The surface this nanobody covers is made mostly of β-strands, with hydrophobic side chains, exposed backbone and charged groups, bordered by loops. It belongs to a Burkholderia ubonensis protein containing a prolyl 4-hydroxylase alpha subunit Fe(2+) 2OG dioxygenase domain. All structures and binding outcomes here are computed predictions, not laboratory measurements.

Target: MRYVATGSHFRFYRYREGQYFKPHRDGSQQDGQNESRVTAFFYLNDADGGETVPMPYGPREQWAYRPISPRAGDALLFEHRVWHEGRSVNSGEKYVLRTDLFYTERINLVES

Starting nanobody: QVQLVESGGGLVQAGGSLRLSCAASRRLFIFARLAWFRQAPGKEREFVAKIGAFLDTTTYGDSVKGRFTISRDKGKNTVYLQMDSLKPEDTAVYYCAALLLVVFGGEFYEYYYWGQGTQVTVSS

Structure prediction before any mutation:
Amino acid sequence: MRYVATGSHFRFYRYREGQYFKPHRDGSQQDGQNESRVTAFFYLNDADGGETVPMPYGPREQWAYRPISPRAGDALLFEHRVWHEGRSVNSGEKYVLRTDLFYTERINLVES
Amino acid sequence: QVQLVESGGGLVQAGGSLRLSCAASRRLFIFARLAWFRQAPGKEREFVAKIGAFLDTTTYGDSVKGRFTISRDKGKNTVYLQMDSLKPEDTAVYYCAALLLVVFGGEFYEYYYWGQGTQVTVSS
Repeated sequence: MRYVATGSHFRFYRYREGQYFKPHRDGSQQDGQNESRVTAFFYLNDADGGETVPMPYGPREQWAYRPISPRAGDALLFEHRVWHEGRSVNSGEKYVLRTDLFYTERINLVES
Repeated sequence: QVQLVESGGGLVQAGGSLRLSCAASRRLFIFARLAWFRQAPGKEREFVAKIGAFLDTTTYGDSVKGRFTISRDKGKNTVYLQMDSLKPEDTAVYYCAALLLVVFGGEFYEYYYWGQGTQVTVSS
């Protein structure tokens, strides 16, 4: 399995105070013989709240990992199959840019 | 296996310039926050500059602000540190560092990668 390309489609997310994104898994994209399997989030600003919270065993609070705070200039990579949520923004705004990484077979993020 | 390789260090007279390069061996590092640190003999490691993963947001340490410029060539997977108006106090081993944030198998990982360093010596 090998990383082939970063997708050309970017999704821009803007969250205002009080806005959140309920627990979910990201969708996969198909590009010919390649399939996206990994989400890349680019945090464009420091945000007050708005943490990304991975949930490895499903969308239940007791399965949530430590919240990951948005920090300007950070990118977060995760497999599409990982349940996660965006916590409510406490004040100000949160800006995130998403793209997908395409692979030809099984992925190993640690070795890529 | 070496992940980050610094180059461009050397001996230069005060007031001179050097350009350091940090080449990343894996394409996944385009998603990493990259930074330069330095360490002089007998001193603690000092932050020099950092650049964001996607937007070229830059931050500089106070001692180098206005004299050093960090930049990135995503096509070459390389980060540069342009060092101008060098002073003897800038003498140090300069390290490139990367922070990669990954959720894999439901686990969160913070991967810190360091290069081996390149010596910069500034003579009076």

Residues are numbered sequentially along each chain, not by an antibody scheme. Mutations are always in the nanobody and are compared with the working design, the best so far.

## Position 33

Q: Arg33 in CDR1 forms a salt bridge with target Asp74. Any predicted binding penalty from Arg33 to His?

A: Yes, a penalty, and no reliable pose emerges. Histidine is shorter and mostly neutral, so it probably cannot replace the bridge. Arg33 stays.

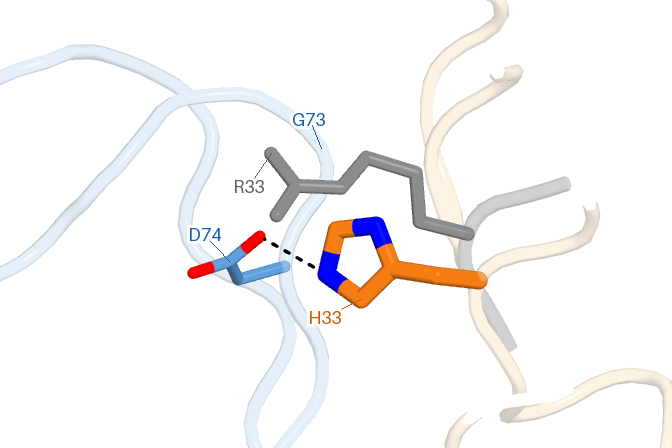
Arg33 to His near target Gly73 and Asp74, with the old side chain gray, the new one orange and target residues blue. In every panel, a dashed line is a polar contact in that particular model; a bond that most other predictions lack is treated as absent in the text.

## Position 111

Q: Tyr111 in CDR3 rests against target Val110. Gain, loss or no change in predicted binding from Tyr111 to Pro?

A: Gain, and this becomes the working design. Proline makes no lasting contact, while nanobody Phe54 gains target Leu44 and nanobody Phe108 loses target Leu76. The contacts offer no clear explanation, though proline may stiffen the loop.

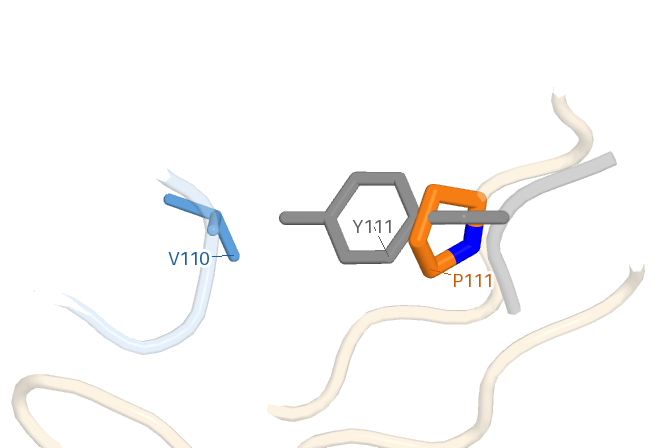
Tyr111 to Pro beside target Val110.

## Positions 30 and 54

Q: Ile30 in CDR1 grazes target Thr6 and Phe42; Phe54 in CDR2 packs against target Phe42, Leu44 and Leu97. If I introduce Ile30 to Pro and Phe54 to Met, does predicted binding go down?

A: Yes, it drops, and the pose is uncertain. Proline may distort CDR1, or flexible methionine may fit the hydrophobic patch poorly. Neither is kept.

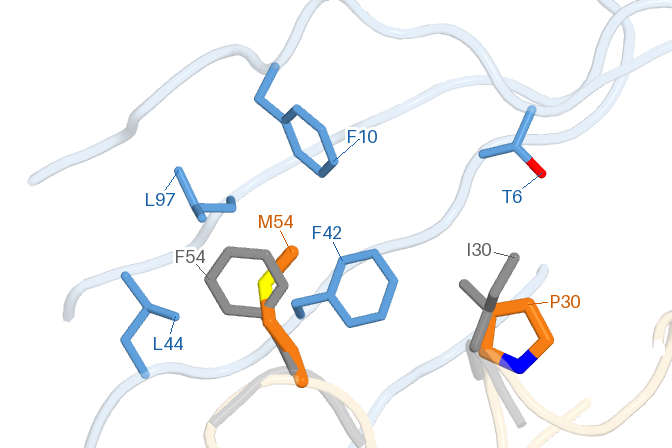
Ile30 to Pro and Phe54 to Met near target Thr6, Phe42 and Leu44.

## Positions 101 and 108

Q: In CDR3, Leu101 lies against target Asp74 and Leu76 and pairs its backbone with target Leu77. Phe108 touches target Tyr65, Arg66 and Ile68. Does predicted binding survive Leu101 to Glu with Phe108 to Tyr intact?

A: No, it weakens sharply, leaving no dependable pose. Glutamate may be repelled by target Asp74, though tyrosine could share the blame. Both are discarded.

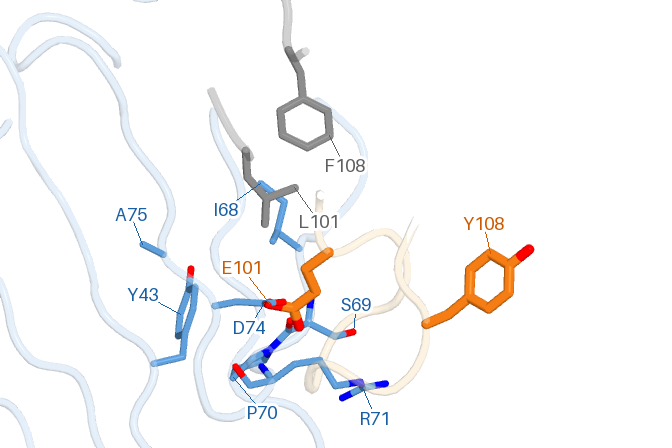
Leu101 to Glu and Phe108 to Tyr, laid onto the earlier pose near target Ile68 and Asp74.

## Positions 54, 99 and 105

Q: Phe54 sits on target Phe42, Leu44 and Leu97. In CDR3, Leu99 has no stable contact, and Gly105 hydrogen-bonds through its backbone to target Glu79. Any predicted penalty from Phe54 to Val, Leu99 to Arg and Gly105 to Ile?

A: None; it's a bonus, and all three join the working design. The pose shifts. Val54 keeps only target Phe42, Arg99 forms a salt bridge with target Asp74, and Ile105 retains the hydrogen bond while packing against target Arg81 and Val82. Nanobody Leu101 adds a backbone bond to target Ala75. Charge pairing and added packing plausibly help, but their effects cannot be separated.

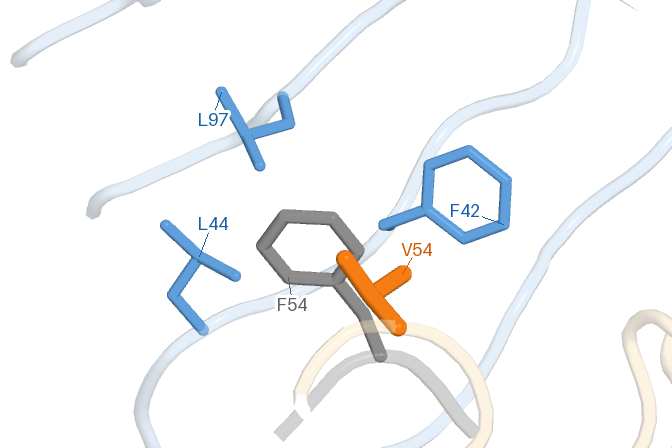
Phe54 to Val beside target Phe42, Leu44 and Leu97.

## Position 101

Q: Leu101 now packs along target Asp74, Ala75 and Leu76, with backbone bonds to target Ala75 and Leu77. Gain, loss or no change in predicted binding from Leu101 to Arg?

A: A large loss, so Leu101 stays. Arginine forms a salt bridge with target Asp74 but gives up leucine's packing and the Ala75 bond. A snug nonpolar fit seems to matter more here than another charge pair.

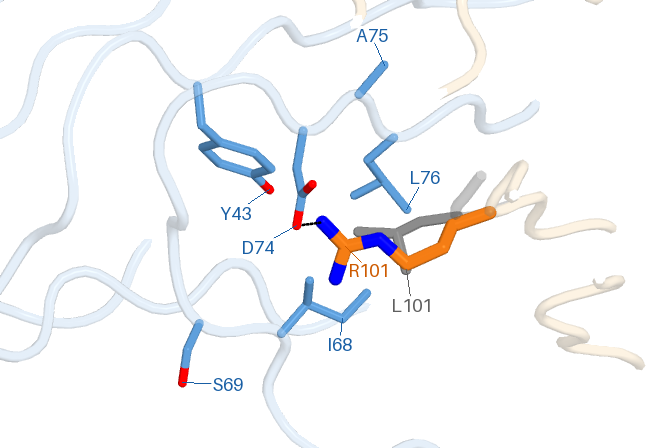
Leu101 to Arg near target Asp74, Ala75 and Leu76.

## Positions 53 and 102

Q: Ala53 in CDR2 only brushes target Gly73, as Val102 in CDR3 does target Leu77. If I introduce Ala53 to Tyr and Val102 to Ile, does predicted binding go down?

A: No, it goes up, and both enter the working design. Tyr53 reaches target Phe42, while Ile102 remains marginal. Nanobody Leu55 and Phe104 pick up target Leu44 and Leu77, respectively. Aromatic packing is a plausible reason, though neither mutation is tested alone.

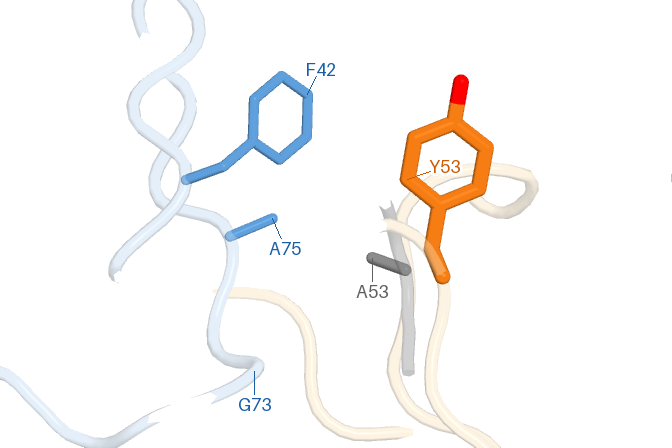
Ala53 to Tyr near target Phe42, Gly73 and Ala75.

## Positions 99, 101 and 109

Q: Arg99 pairs with target Asp74, Leu101 lines the target strand from Asp74 to Leu77, and Tyr109 in CDR3 leans on target Tyr65. Does predicted binding survive Arg99 to Leu, Leu101 to Arg and Tyr109 to Glu intact?

A: No, it weakens greatly, and no pose is convincing. Arg101, already costly alone, may be enough, but Arg99's charge and Tyr109's ring also disappear. None is kept.

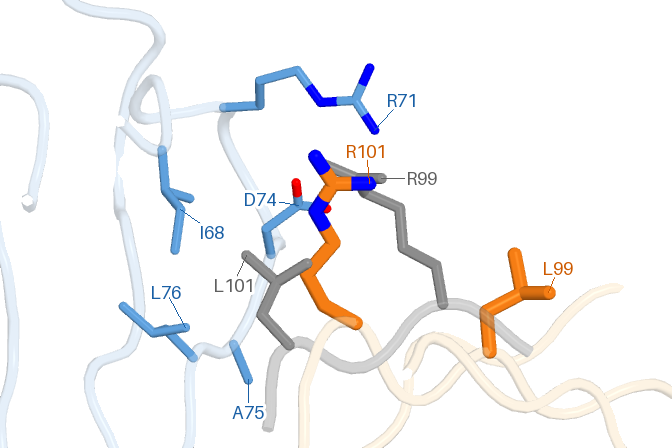
Arg99 to Leu and Leu101 to Arg near target Asp74 and Leu76.

## Positions 26 and 103

Q: Arg26 in CDR1 has no lasting contact. Val103 in CDR3 touches target Pro54 and Tyr65, with backbone bonds to target Leu77 and Glu79. Any predicted penalty from Arg26 to Ser and Val103 to Ile?

A: Essentially none, and no bonus either, so the working design stands. Ser26 stays free. Ile103 keeps valine's contacts and adds target Phe78 and Val82, but packing lost elsewhere in CDR3 may offset this.

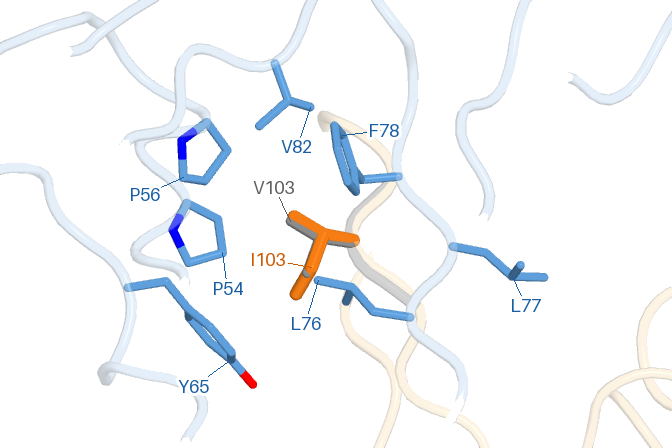
Val103 to Ile among target Pro54, Tyr65, Phe78 and Val82.

## Positions 53 and 99

Q: Tyr53 rests on target Phe42, and Arg99 bridges to target Asp74. Gain, loss or no change in predicted binding from Tyr53 to Phe with Arg99 to His?

A: A steep loss; both are rejected. Phe53 retains its contact, but His99 offers only a hydrogen bond to target Asp74, and nanobody Leu101 loses packing there and on target Ala75. The missing charge is the likelier cause.

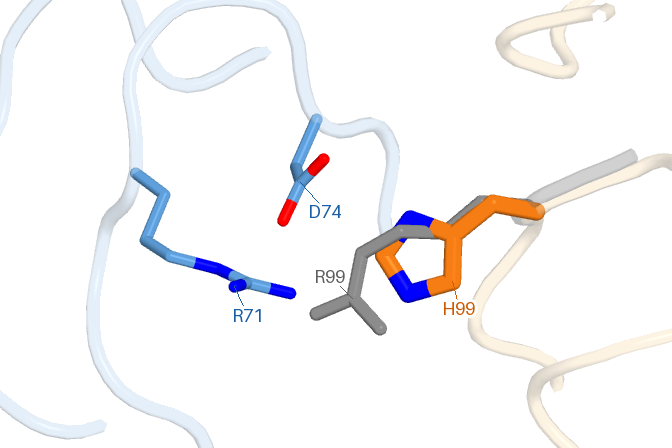
Arg99 to His near target Arg71 and Asp74.

## Position 57

Q: Thr57 in CDR2 makes no steady contact. If I introduce Thr57 to Ala, does predicted binding go down?

A: No, it holds about steady. Alanine makes no steady contact either, which likely explains why. The working design keeps Thr57.

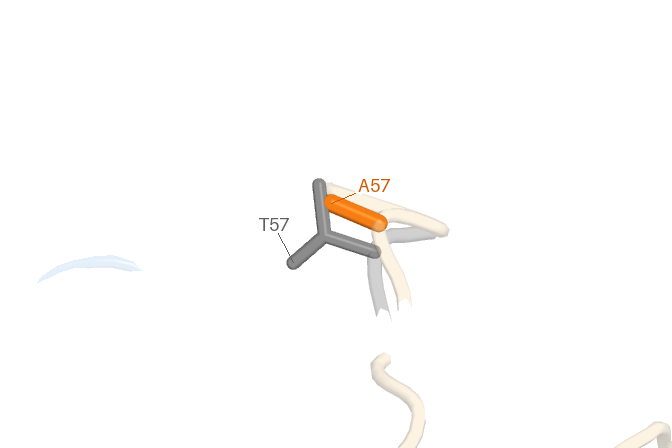
Thr57 to Ala, with no target residue close enough to draw.

## Positions 26, 28 and 99

Q: Arg26 is unengaged, Leu28 in CDR1 packs against target Tyr3 and Leu77, and Arg99 pairs with target Asp74. Does predicted binding survive Arg26 to Phe, Leu28 to Val and Arg99 to Lys intact?

A: No, it falls heavily, and none is kept. Lys99 preserves the salt bridge, but Phe26 and Val28 merely skim target Val110 and Leu109. Nanobody Phe31 and Leu101 also lose contacts, so poorer packing may be responsible.

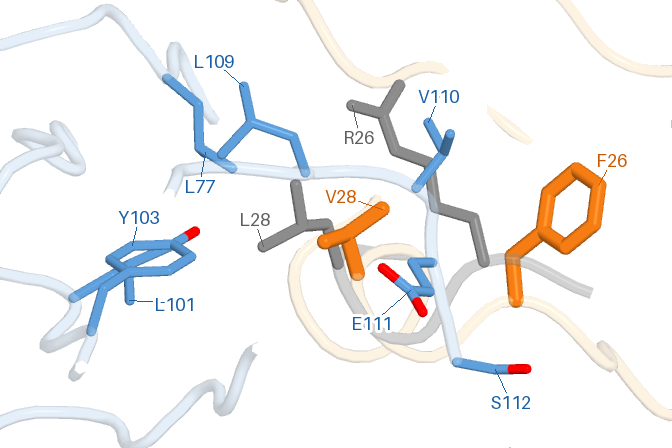
Arg26 to Phe and Leu28 to Val near target Leu77, Leu109 and Val110.

## Positions 31 and 109

Q: Phe31 in CDR1 nestles among target Thr6, Phe42, Leu77 and Leu101, while Tyr109 touches target Tyr65. Any predicted penalty from Phe31 to Met and Tyr109 to Ile?

A: Yes, a heavy one; both are dropped. The pose moves, Met31 touches target Phe10 and Phe42, Ile109 comes away, and CDR2 loses its packing on target Phe42 and Leu44. One or both rings may hold the nanobody in position.

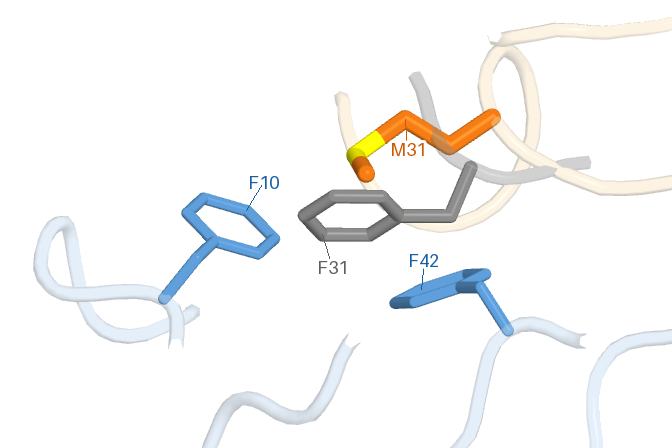
Phe31 to Met near target Phe10 and Phe42, with the old binder laid onto the new pose.

## Positions 27, 33 and 104

Q: Arg27 in CDR1 grazes the target's chain ends. Arg33 bridges to target Asp74 and bonds to target Ala72's backbone. Phe104 in CDR3 packs against target Val38, Leu77, Phe78 and Glu79. Gain, loss or no change in predicted binding from Arg27 to Ser, Arg33 to Thr and Phe104 to Ile?

A: A large loss, so none carries forward. Ser27 stays peripheral, Thr33 only bonds to target Gly73's backbone, and Ile104 touches target Leu109 instead. Losing the salt bridge and the ring's broad packing probably both hurt.

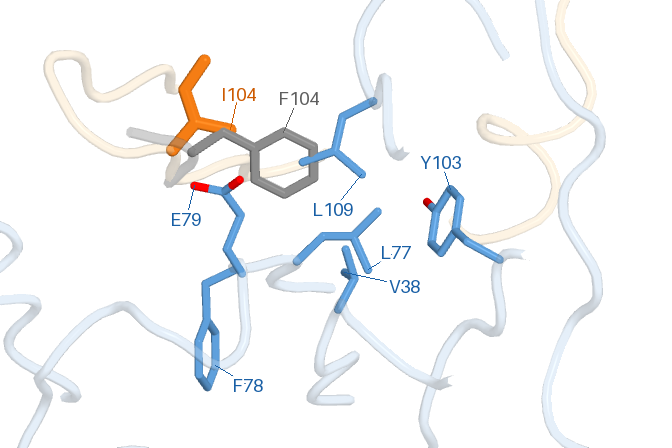
Phe104 to Ile near target Val38, Leu77, Phe78 and Leu109.

## Position 101 again

Q: Leu101 still lines the target strand from Asp74 to Leu77. If I introduce Leu101 to Arg alone, now with Tyr53 and Ile102 present, does predicted binding go down?

A: Yes, sharply, and leucine stays. Arginine keeps the target Leu76 contact and Leu77 backbone bond, but loses the Ala75 bond and forms no salt bridge. This again suggests a poor fit for a long, charged side chain.

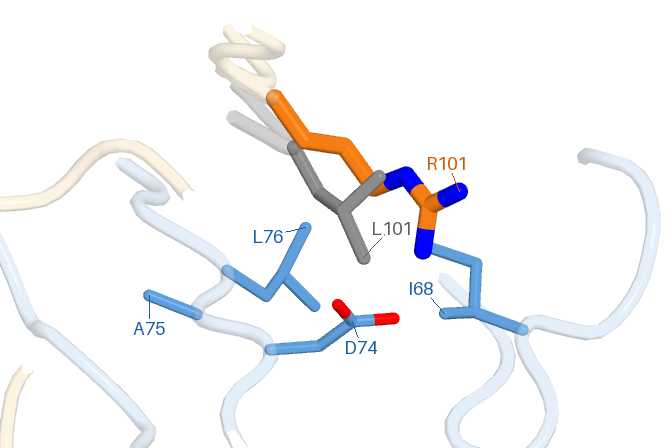
Leu101 to Arg near target Ile68, Asp74 and Leu76.

## Positions 33 and 99

Q: Arg33 and Arg99 both pair with target Asp74. Does predicted binding survive Arg33 to Ala with Arg99 to Lys intact?

A: No, it weakens, and neither is kept. Ala33 hardly reaches the target. Lys99 keeps its bridge and nanobody Lys50 steps in at target Asp74, but nanobody Leu101 loses packing. Lysines apparently cannot fully replace this arginine arrangement.

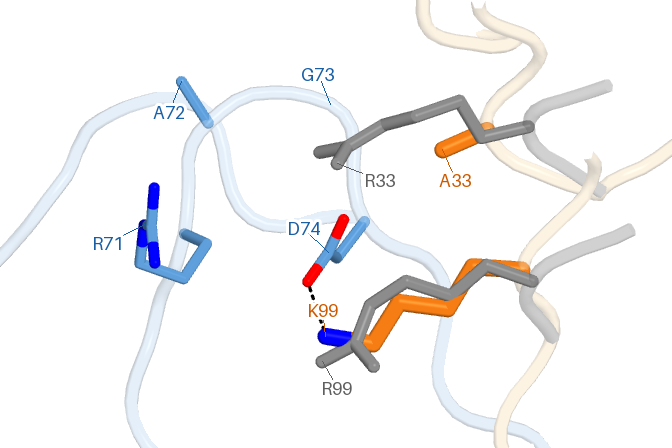
Arg33 to Ala and Arg99 to Lys near target Ala72, Gly73 and Asp74.

## What this target wants

The best design carries Ala53 to Tyr, Phe54 to Val, Leu99 to Arg, Val102 to Ile, Gly105 to Ile and Tyr111 to Pro. It has a confidently modelled interface and is predicted to bind far better than the start.

Final nanobody: QVQLVESGGGLVQAGGSLRLSCAASRRLFIFARLAWFRQAPGKEREFVAKIGYVLDTTTYGDSVKGRFTISRDKGKNTVYLQMDSLKPEDTAVYYCAARLLIVFIGEFYEPYYWGQGTQVTVSS

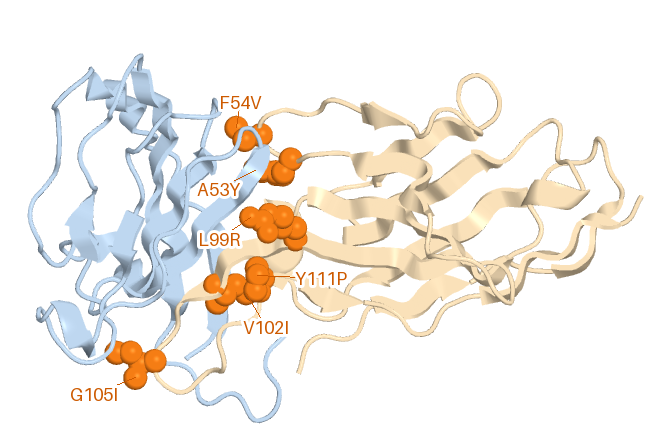
The final complex, with the target pale blue, the nanobody pale orange and side chains that differ from the start as orange spheres.

The predictions favor a CDR3 that pairs its backbone with target Ala75, Leu77 and Glu79, with leucine at nanobody position 101, valine or isoleucine at 103 and isoleucine at 105. They favor arginines at nanobody positions 33 and 99, flanking target Asp74.

Around target Phe42, Leu77 and Tyr65, they favor nanobody Leu28 and aromatic rings at 31, 53, 104 and 109, although this evidence comes from combined mutations. Nanobody position 57 tolerates alanine.

The changes to avoid, by these predictions, are a charge at nanobody position 101, short or neutral replacements for those arginines, and trading the rings for nonaromatic side chains.